Designing a minibinder against a DUF4145 domain

A tryptophan, with its broad, flat ring, was the landmark of this site on the DUF4145 domain-containing protein from Xanthomonadaceae. Around it lay helices bearing hydrophobic patches and charged side chains.

Target sequence: MNNSSGDFDATARATNSTIVYEYPKGKSLEAPANISVAVKRAFLQGVDNARRGHHDAAASMFRKAIDVATRELDSKLAEKNLAPRIDLLAAAGRLTQDLKEWAHLIRLDGNHGAHDDEELTTAEIEQLHAFTELFLTYTFTLPAQVKARKDAALQE

Starting binder: LRAYLAFLRELGVDDDDAGDDVARWAIAQLEALDAMIRFQKNKFRGILRRRRRRRRGSGRRRRRRRRR

Predicted starting complex, target first:
Amino acid sequence: MNNSSGDFDATARATNSTIVYEYPKGKSLEAPANISVAVKRAFLQGVDNARRGHHDAAASMFRKAIDVATRELDSKLAEKNLAPRIDLLAAAGRLTQDLKEWAHLIRLDGNHGAHDDEELTTAEIEQLHAFTELFLTYTFTLPAQVKARKDAALQE
Amino acid sequence: LRAYLAFLRELGVDDDDAGDDVARWAIAQLEALDAMIRFQKNKFRGILRRRRRRRRGSGRRRRRRRRR
């Protein structure tokens, strides 16, 4: 019934001492649920660097999270850059077209050599942060939650 | 719609009675997630378009007023 829950409501109920346990800061400091330790570590390092204004480091860590996550989804993807990995996952029906289009707007394979005389803007980092979070939610968190609900329903 | 069915089929949801409620919940989550993704994508596209317009606009100031 209350499915319009924000990060605070769902997070607070899911864990008795949540990431917001100290105080809600308007945005969750936690990674999406049901992702590997390696992906979670990279994602959280990205969040921390973004908050400190270290935009290049944040971008590197978010891209690392996507690199590790896509390898976990299909190990054969490791031989390709990030954007082609997204294209292949979308072609396989594992991503939506909106995720694919968004990935291309963000340019996941960052042109450090071609465009690195300027630091990434706050807007670009916020987009990379949001993309990484929603990508992980779509590919790991939601599937795991669906499986858990299916398993619980079968035990009744 | 087809992407949702493939997603649910891989998770084995679409073939039992418990799956009806779980499928409904999962579709609602997917729709909400898709809406958030689309919102973020469109927001960024707008940011990028405004930046291109500013670059072009900065070069179109009319010089003729200064010569008169």
């Amino acid at each position: 019934m209350n499915n319009s829950s924000g990060d605070f409501d769902a997070t607070a109920r899911a864990t008795n001492s949540t990431i917001v346990y100290e105080y809600p800061k308007g945005k969750s400091l936690e990674a999406p649920a049901n992702i590997s330790v390696a992906v979670k570590r990279a994602f959280l390092q990205g969040v921390d660097n973004a908050r400190r204004g270290h935009h290049d480091a944040a971008a590197s860590m978010f891209r690392k999270a996507i690199d590790v996550a896509t390898r976990e989804l299909d190990s054969k993807l490791a031989e390709k850059n990030l954007a082609p990995r997204i294209d292949l996952l979308a072609a396989a029906g594992r991503l939506t077209q909106d995720l694919k289009e968004w990935a291309h707007l963000i340019r996941l394979d960052g042109n450090h050599g071609a465009h690195d005389d300027e630091e990434l803007t706050t807007a670009e980092i916020e987009q990379l942060h949001a993309f990484t979070e929603l990508f992980l939610t779509y590919t790991f968190t939601l599937p795991a939650q669906v499986k858990a609900r299916k398993d619980a329903a079968l035990q009744e | 719609l087809r992407a949702y069915l493939a997603f649910l089929r891989e998770l084995g949801v679409d073939d039992d009675d418990a799956g009806d409620d779980v499928a409904r919940w999962a579709i609602a989550q997917l729709e909400a997630l898709d809406a958030m993704i689309r919102f973020q994508k469109n927001k960024f596209r707008g940011i990028l378009r405004r930046r291109r317009r500013r670059r072009r606009g900065s070069g179109r100031r009319r010089r003729r007023r200064r010569r008169r």

All structures and outcomes here came from computation, and none was checked by experiment.

The binder's long second helix ran past that tryptophan, W102, while its first helix lay near the target's P143. Mutations always refer to the binder. It had 68 residues, so any higher number belongs to the target, whose lower-numbered residues are identified as such.

Round 1. V22I/L33K/Q40R was predicted to be very harmful, and no reliable complex emerged. In the starting design, L33 nestled against L134, T137 and Y138, and Q40 hydrogen-bonded to Q127. Burying lysine's charge in the leucine's hydrophobic patch may have been costly, though three changes shared the blame.

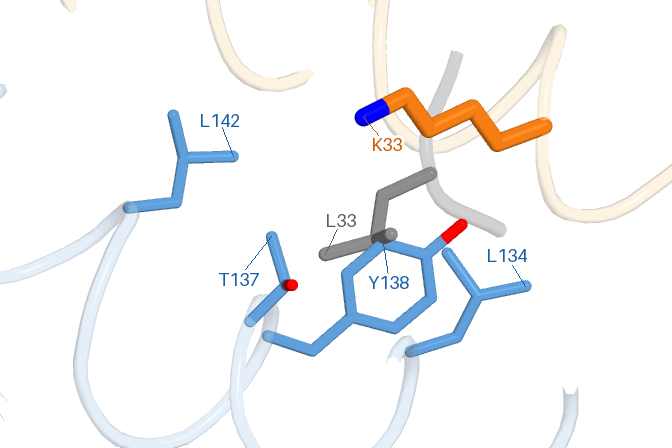
L33K near the target's L134, T137 and Y138, with the old side chain gray, the new one orange and target residues blue. Only one of the repeated predictions is pictured each time, with dashes for its possible hydrogen bonds; the description keeps to bonds found in a majority of the models.

Round 2. L1S/Q40E/F44M gave stronger predicted binding and became the best design so far. E40 kept the contacts with W102 and Q127, adding A130 and a backbone hydrogen bond to Q127. Flexible M44 still covered L105, I106 and Q127 but left E124. Position 1 made no lasting contact, so the gain probably arose in the second helix.

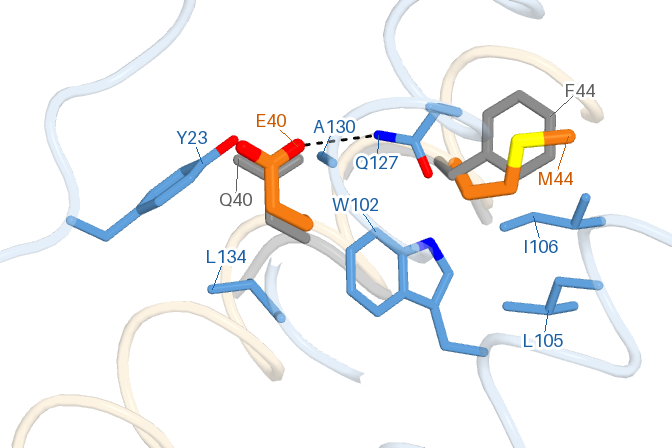
F44M and Q40E with W102, L105, I106, Q127 and A130.

Round 3. L11N/V13L/M36R was predicted to be harmless but no real help, and was not kept. In the first helix, N11 held P143 but lost V146, which the larger loop residue L13 picked up. R36 left the target's Y21 and Y23 and only grazed L134. Gains and losses seemed to cancel.

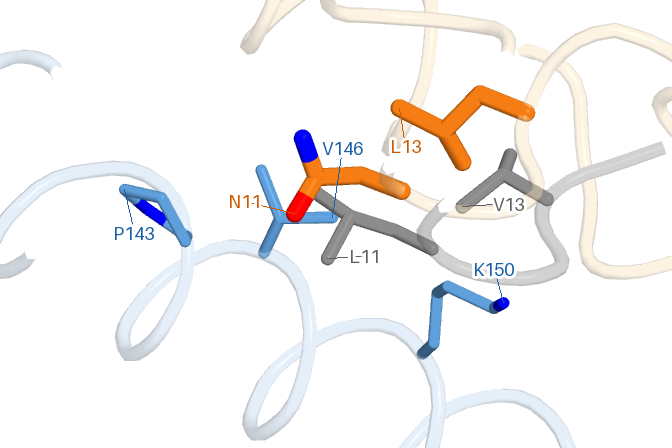
L11N and V13L beside P143, V146 and K150.

Round 4. G12D/M36F/K41V/I47V made a much poorer predicted binder. Lysine 41 had formed salt bridges with D98 and E101, which uncharged valine could not replace. The shorter V47 lost A123 and Q127, F36 moved to the target's V20, and the binder shifted. D12 kept the backbone hydrogen bond to K150.

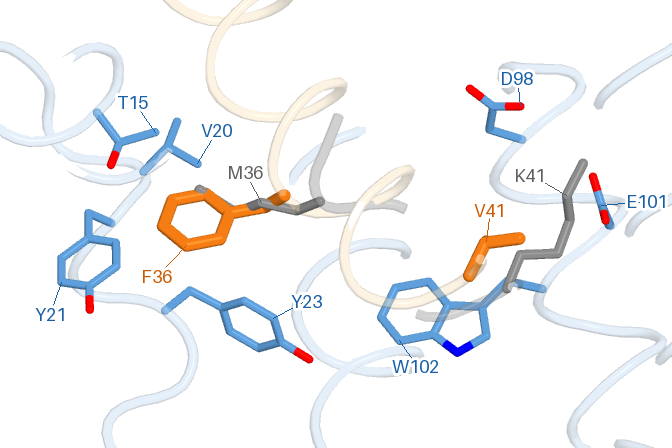
M36F and K41V with the target's V20, Y21, Y23, D98 and E101.

Round 5. With A26E/F39R/K41R, predicted binding was weaker. R41 preserved both salt bridges but lost L105, and position 39 hardly met the target either way. E26, like the alanine before it, lay against V146, perhaps an uncomfortable neighbour for a charge.

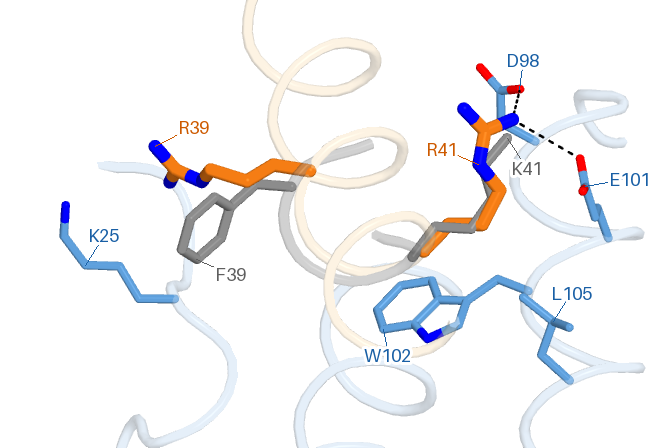
K41R and F39R with the target's K25, D98, E101 and W102.

Round 6. L33V/E40V/L48W was predicted to do great harm. The shorter V33 lost L134 and T137, and bulky W48 traded L105 for D109. V40 still touched W102 and Q127, but without the hydrogen bonds to Q127, suggesting that hydrophobic contact alone was a poor substitute.

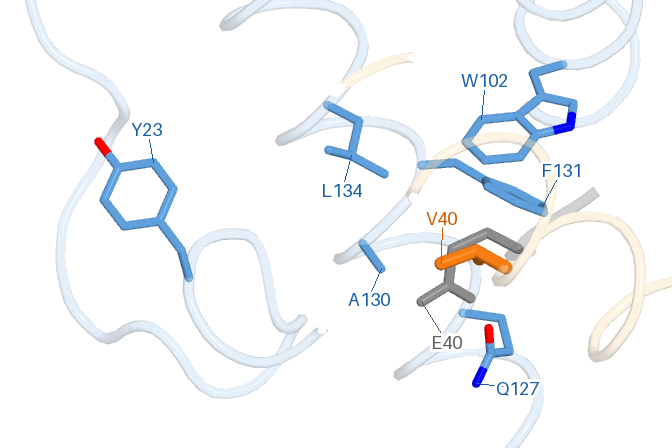
E40V among W102, Q127, A130 and F131.

Round 7. F7T/L11V/K41Y produced a poorer predicted binder. In the first helix, F7's ring had spanned Y138, L142 and P143, a patch that small threonine scarcely reached. V11 lost the backbone hydrogen bond to K150. Y41 preserved the lysine's packing but neither salt bridge.

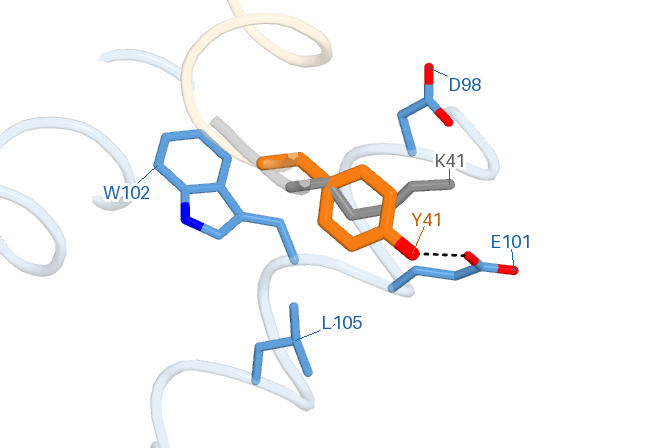
K41Y facing D98, E101, W102 and L105.

Round 8. E10R/L11N/M36R/R63A was predicted to be helpful and became the best design so far. Where E10 had made no lasting contact, R10 reached R94 and hydrogen-bonded to G93's backbone. R36 left the target's Y21 and Y23 for L134 and a salt bridge with E133. N11 retained only P143, and position 63 stayed clear of the target. L11N and M36R had brought no net gain alongside V13L in round 3, which hinted at a role for R10 without isolating it.

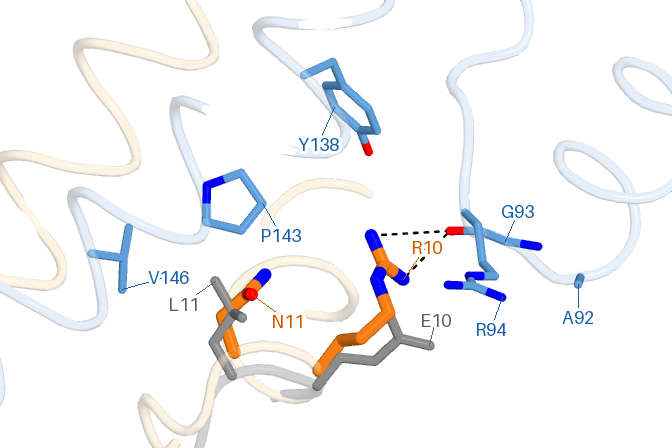
L11N and E10R near G93, R94, P143 and V146.

Round 9. Predicted binding weakened with V22D/A23T/R66A. Early in the second helix, V22 had rested against R149 and K150. D22 formed a salt bridge with R149 but lost K150, as did the binder's G12 backbone. Positions 23 and 66 stayed off the interface. An exposed ion pair may not have repaid those losses.

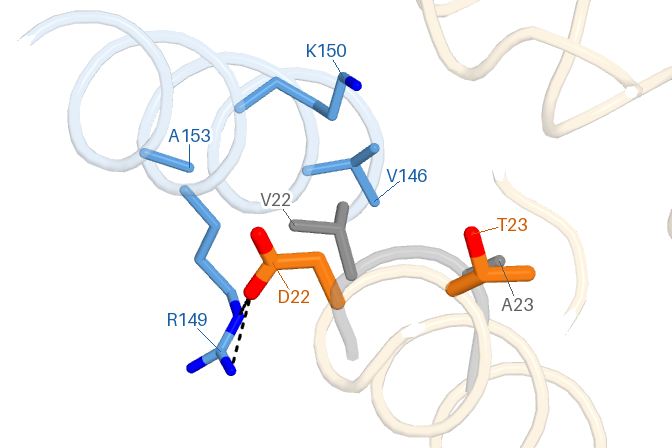
V22D and A23T near V146, R149 and K150.

Round 10. G12R/V13F/Q29Y/E40T left predicted binding far weaker. R12 lost the hydrogen bond to K150 and brought its positive charge near R94. Short T40 touched only F131, giving up W102 and Q127. Repulsion and lost hydrogen bonds plausibly outweighed the wider packing of the aromatic F13 and Y29.

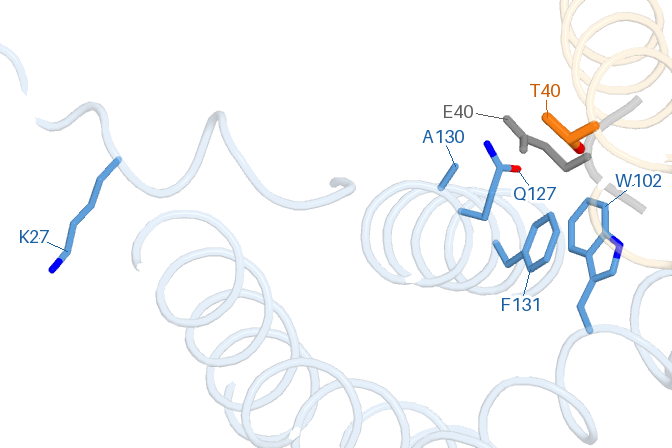
E40T with W102, Q127, A130 and F131.

Round 11. Q29R/L30F/K41E/I47L was predicted to be harmful. Positions 29, 30 and 47 kept their partners. E41 gained a hydrogen bond to W102, but set a negative charge beside D98 and E101, so repulsion probably replaced attraction. The binder shifted, and its F7 lost Y138 and L142.

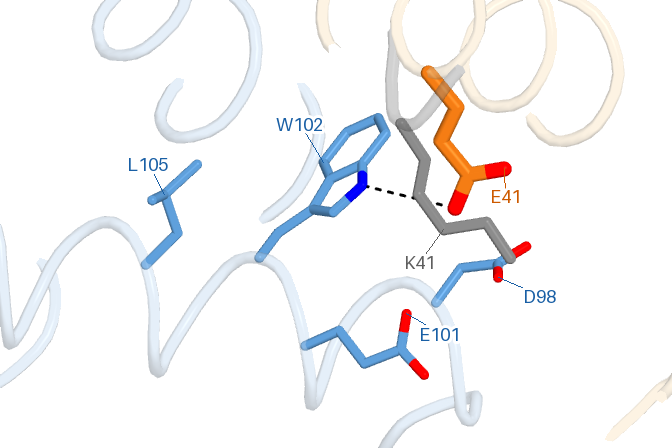
K41E beside D98, E101 and W102.

Round 12. A32V/E40Q/K41P yielded a poorer predicted binder. Position 32 remained out of contact. P41 lost both salt bridges, and Q40 touched only F131 as the binder moved. Proline lacks the backbone hydrogen that holds a helix together, so it may have distorted this stretch.

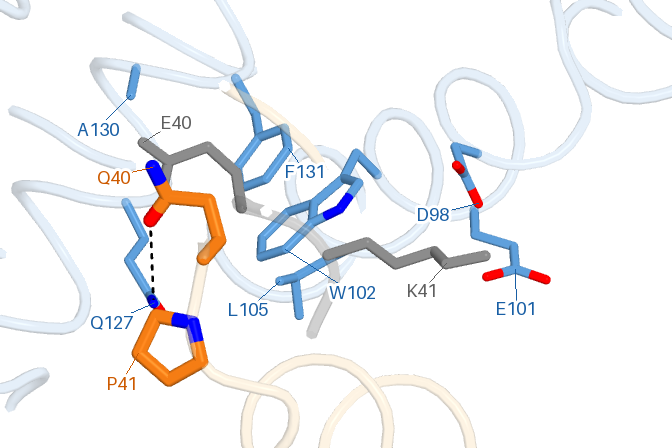
E40Q and K41P with D98, E101, W102, Q127 and F131.

Round 13. L33P/L48I/R51Y was predicted to be severely harmful, with no dependable bound arrangement. L33 had covered L134, T137 and Y138, L48 had touched L105, and R51 had paired with E124. A mid-helix proline and a tyrosine unable to form that salt bridge were both plausible causes.

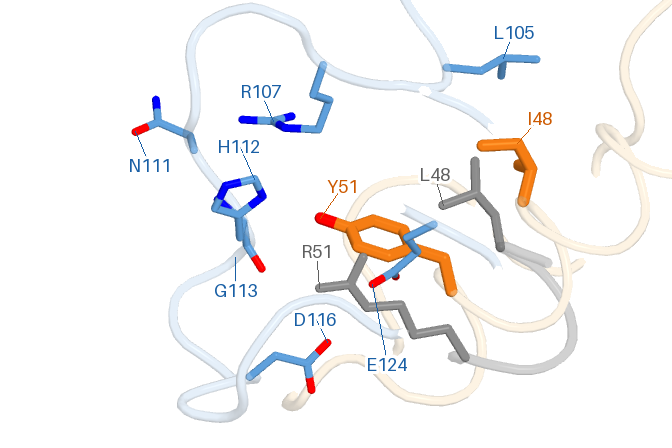
R51Y and L48I near L105 and E124, with the variant laid onto the earlier design's pose.

Round 14. For S1M/N11Q/D34L/E40Q, predicted binding was weaker. M1 stayed clear of the target, Q11 added V146, and L34 gained packing on T96 and Y138. Q40 reproduced all of the glutamate's contacts, including the hydrogen bonds to Q127. The contacts did not explain this decline.

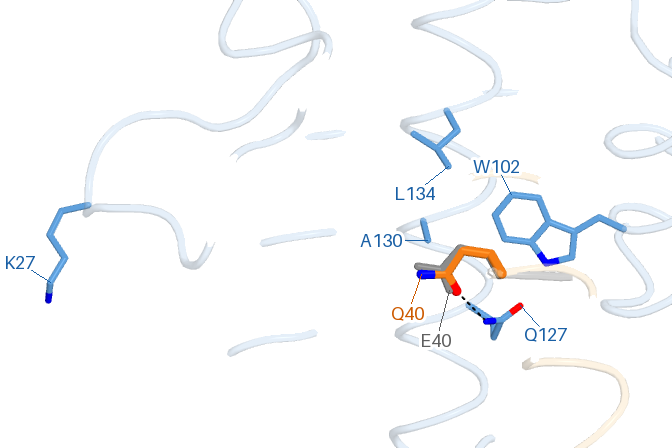
E40Q beside W102, Q127 and A130.

Round 15. N11K/L30F/I37V/E40D made a far poorer predicted binder. D40, one carbon shorter than glutamate, kept W102 but lost A130 and Q127, suggesting that charge without reach was insufficient. V37 and F30 retained their partners, while K11 swapped P143 for Y138 as the binder shifted.

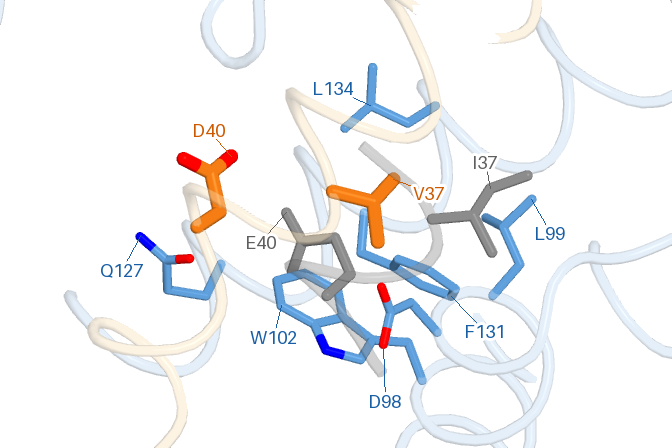
I37V and E40D near D98, W102, Q127 and L134, with the old binder laid onto the new pose.

Round 16. Predicted binding became much weaker with V22I/E40P/R45K. I22 still lay against R149 and K150, and position 45 had little contact to lose. P40 gave up all of the glutamate's partners, and the binder moved. Proline within the helix was the likeliest culprit.

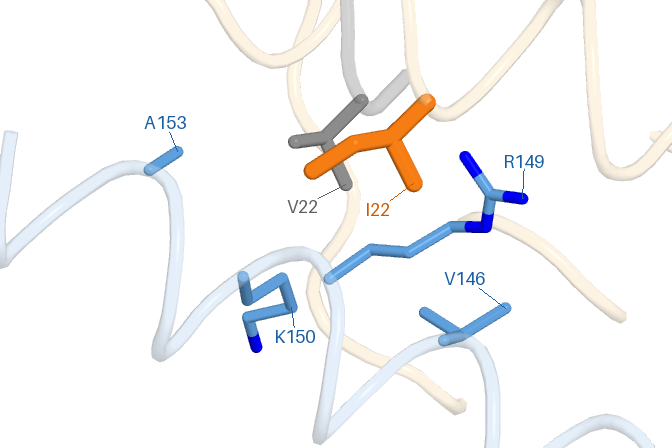
V22I next to V146, R149 and K150.

Round 17. R10G/W25F/R36K was predicted to be harmful. The smaller ring of F25 held V146 and R149 but lost L142 and Q145. K36 kept L134 without the salt bridge to E133. G10 exchanged the hydrogen bond to G93 for a backbone bond to R94, and the first helix slid along the target.

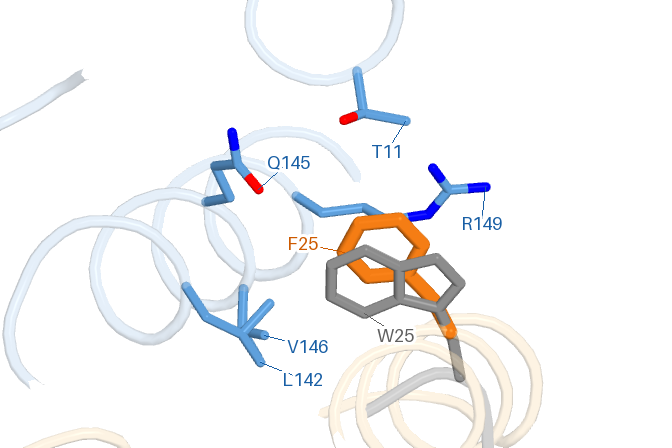
W25F with L142, Q145, V146 and R149.

Round 18. F7I/V22I/E40M/K41R gave a much poorer predicted binder, which could not be placed reliably on the target. The mutations removed F7's ring from Y138, L142 and P143, and E40's polar tip from Q127. Either could have mattered, since I22 and R41 had each preserved their main contacts in earlier rounds.

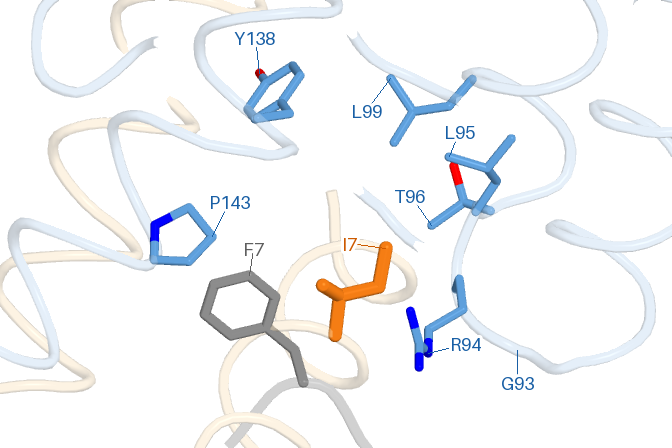
F7I near G93, Y138 and P143.

Round 19. R10F/K41F/K43R left predicted binding much weaker. F10 lay against A92, G93 and R94 but lost the hydrogen bond to G93, while F41 kept only W102 and forfeited both salt bridges. R43 leaned more firmly on Q127, apparently too little to make up for the lost polar contacts.

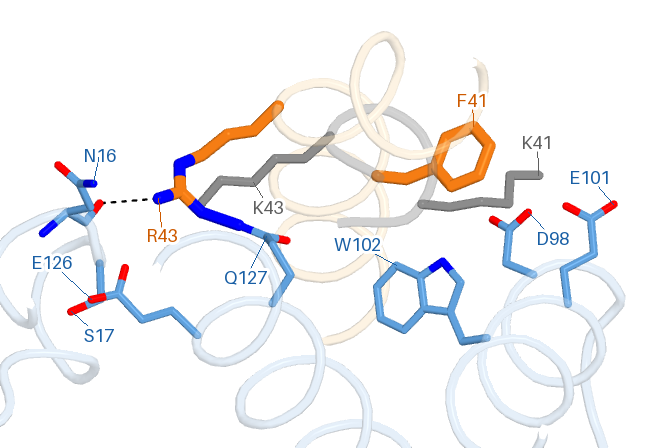
K41F and K43R with D98, E101, W102 and Q127.

The best design overall came from round 8. It carried L1S/E10R/L11N/M36R/Q40E/F44M/R63A and was a better predicted binder than the start, with a confidently modelled interface.

Final binder: SRAYLAFLRRNGVDDDDAGDDVARWAIAQLEALDARIRFEKNKMRGILRRRRRRRRGSGRRRARRRRR

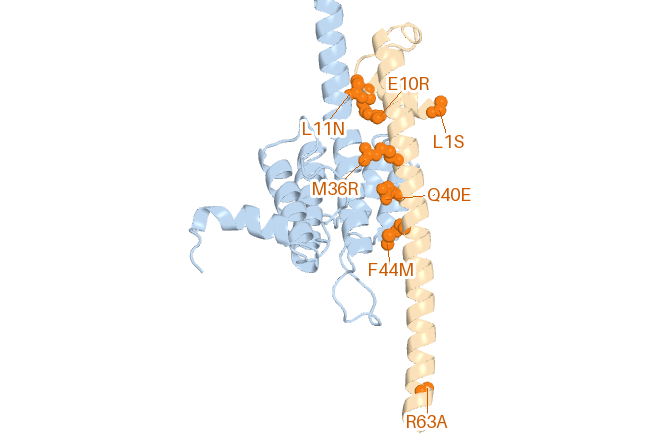
The final complex, with the target pale blue, the binder pale orange and side chains that differ from the start as orange spheres.

What did this target want? Because mutations always came in groups, each preference remained an inference. The predictions favored an unbroken helix with a hydrophobic face: W25 over L142 and V146, L30 and L33 by Y138, I37 against W102 and L134, and M44 and L48 on L105. From the first helix, they favored an aromatic ring at position 7 covering Y138, L142 and P143.

Along that face, the favored designs placed polar groups with the right reach: glutamate at 40 to hydrogen-bond with Q127, and lysine at 41 for D98 and E101. The best also used arginines at 10, 36, 38 and 51 for G93's backbone, E133, D98 and E124, respectively. The predictions argued against proline in the long helix, shorter or nonpolar side chains at 40, neutral or acidic ones at 41, and smaller or charged replacements for the hydrophobic anchors.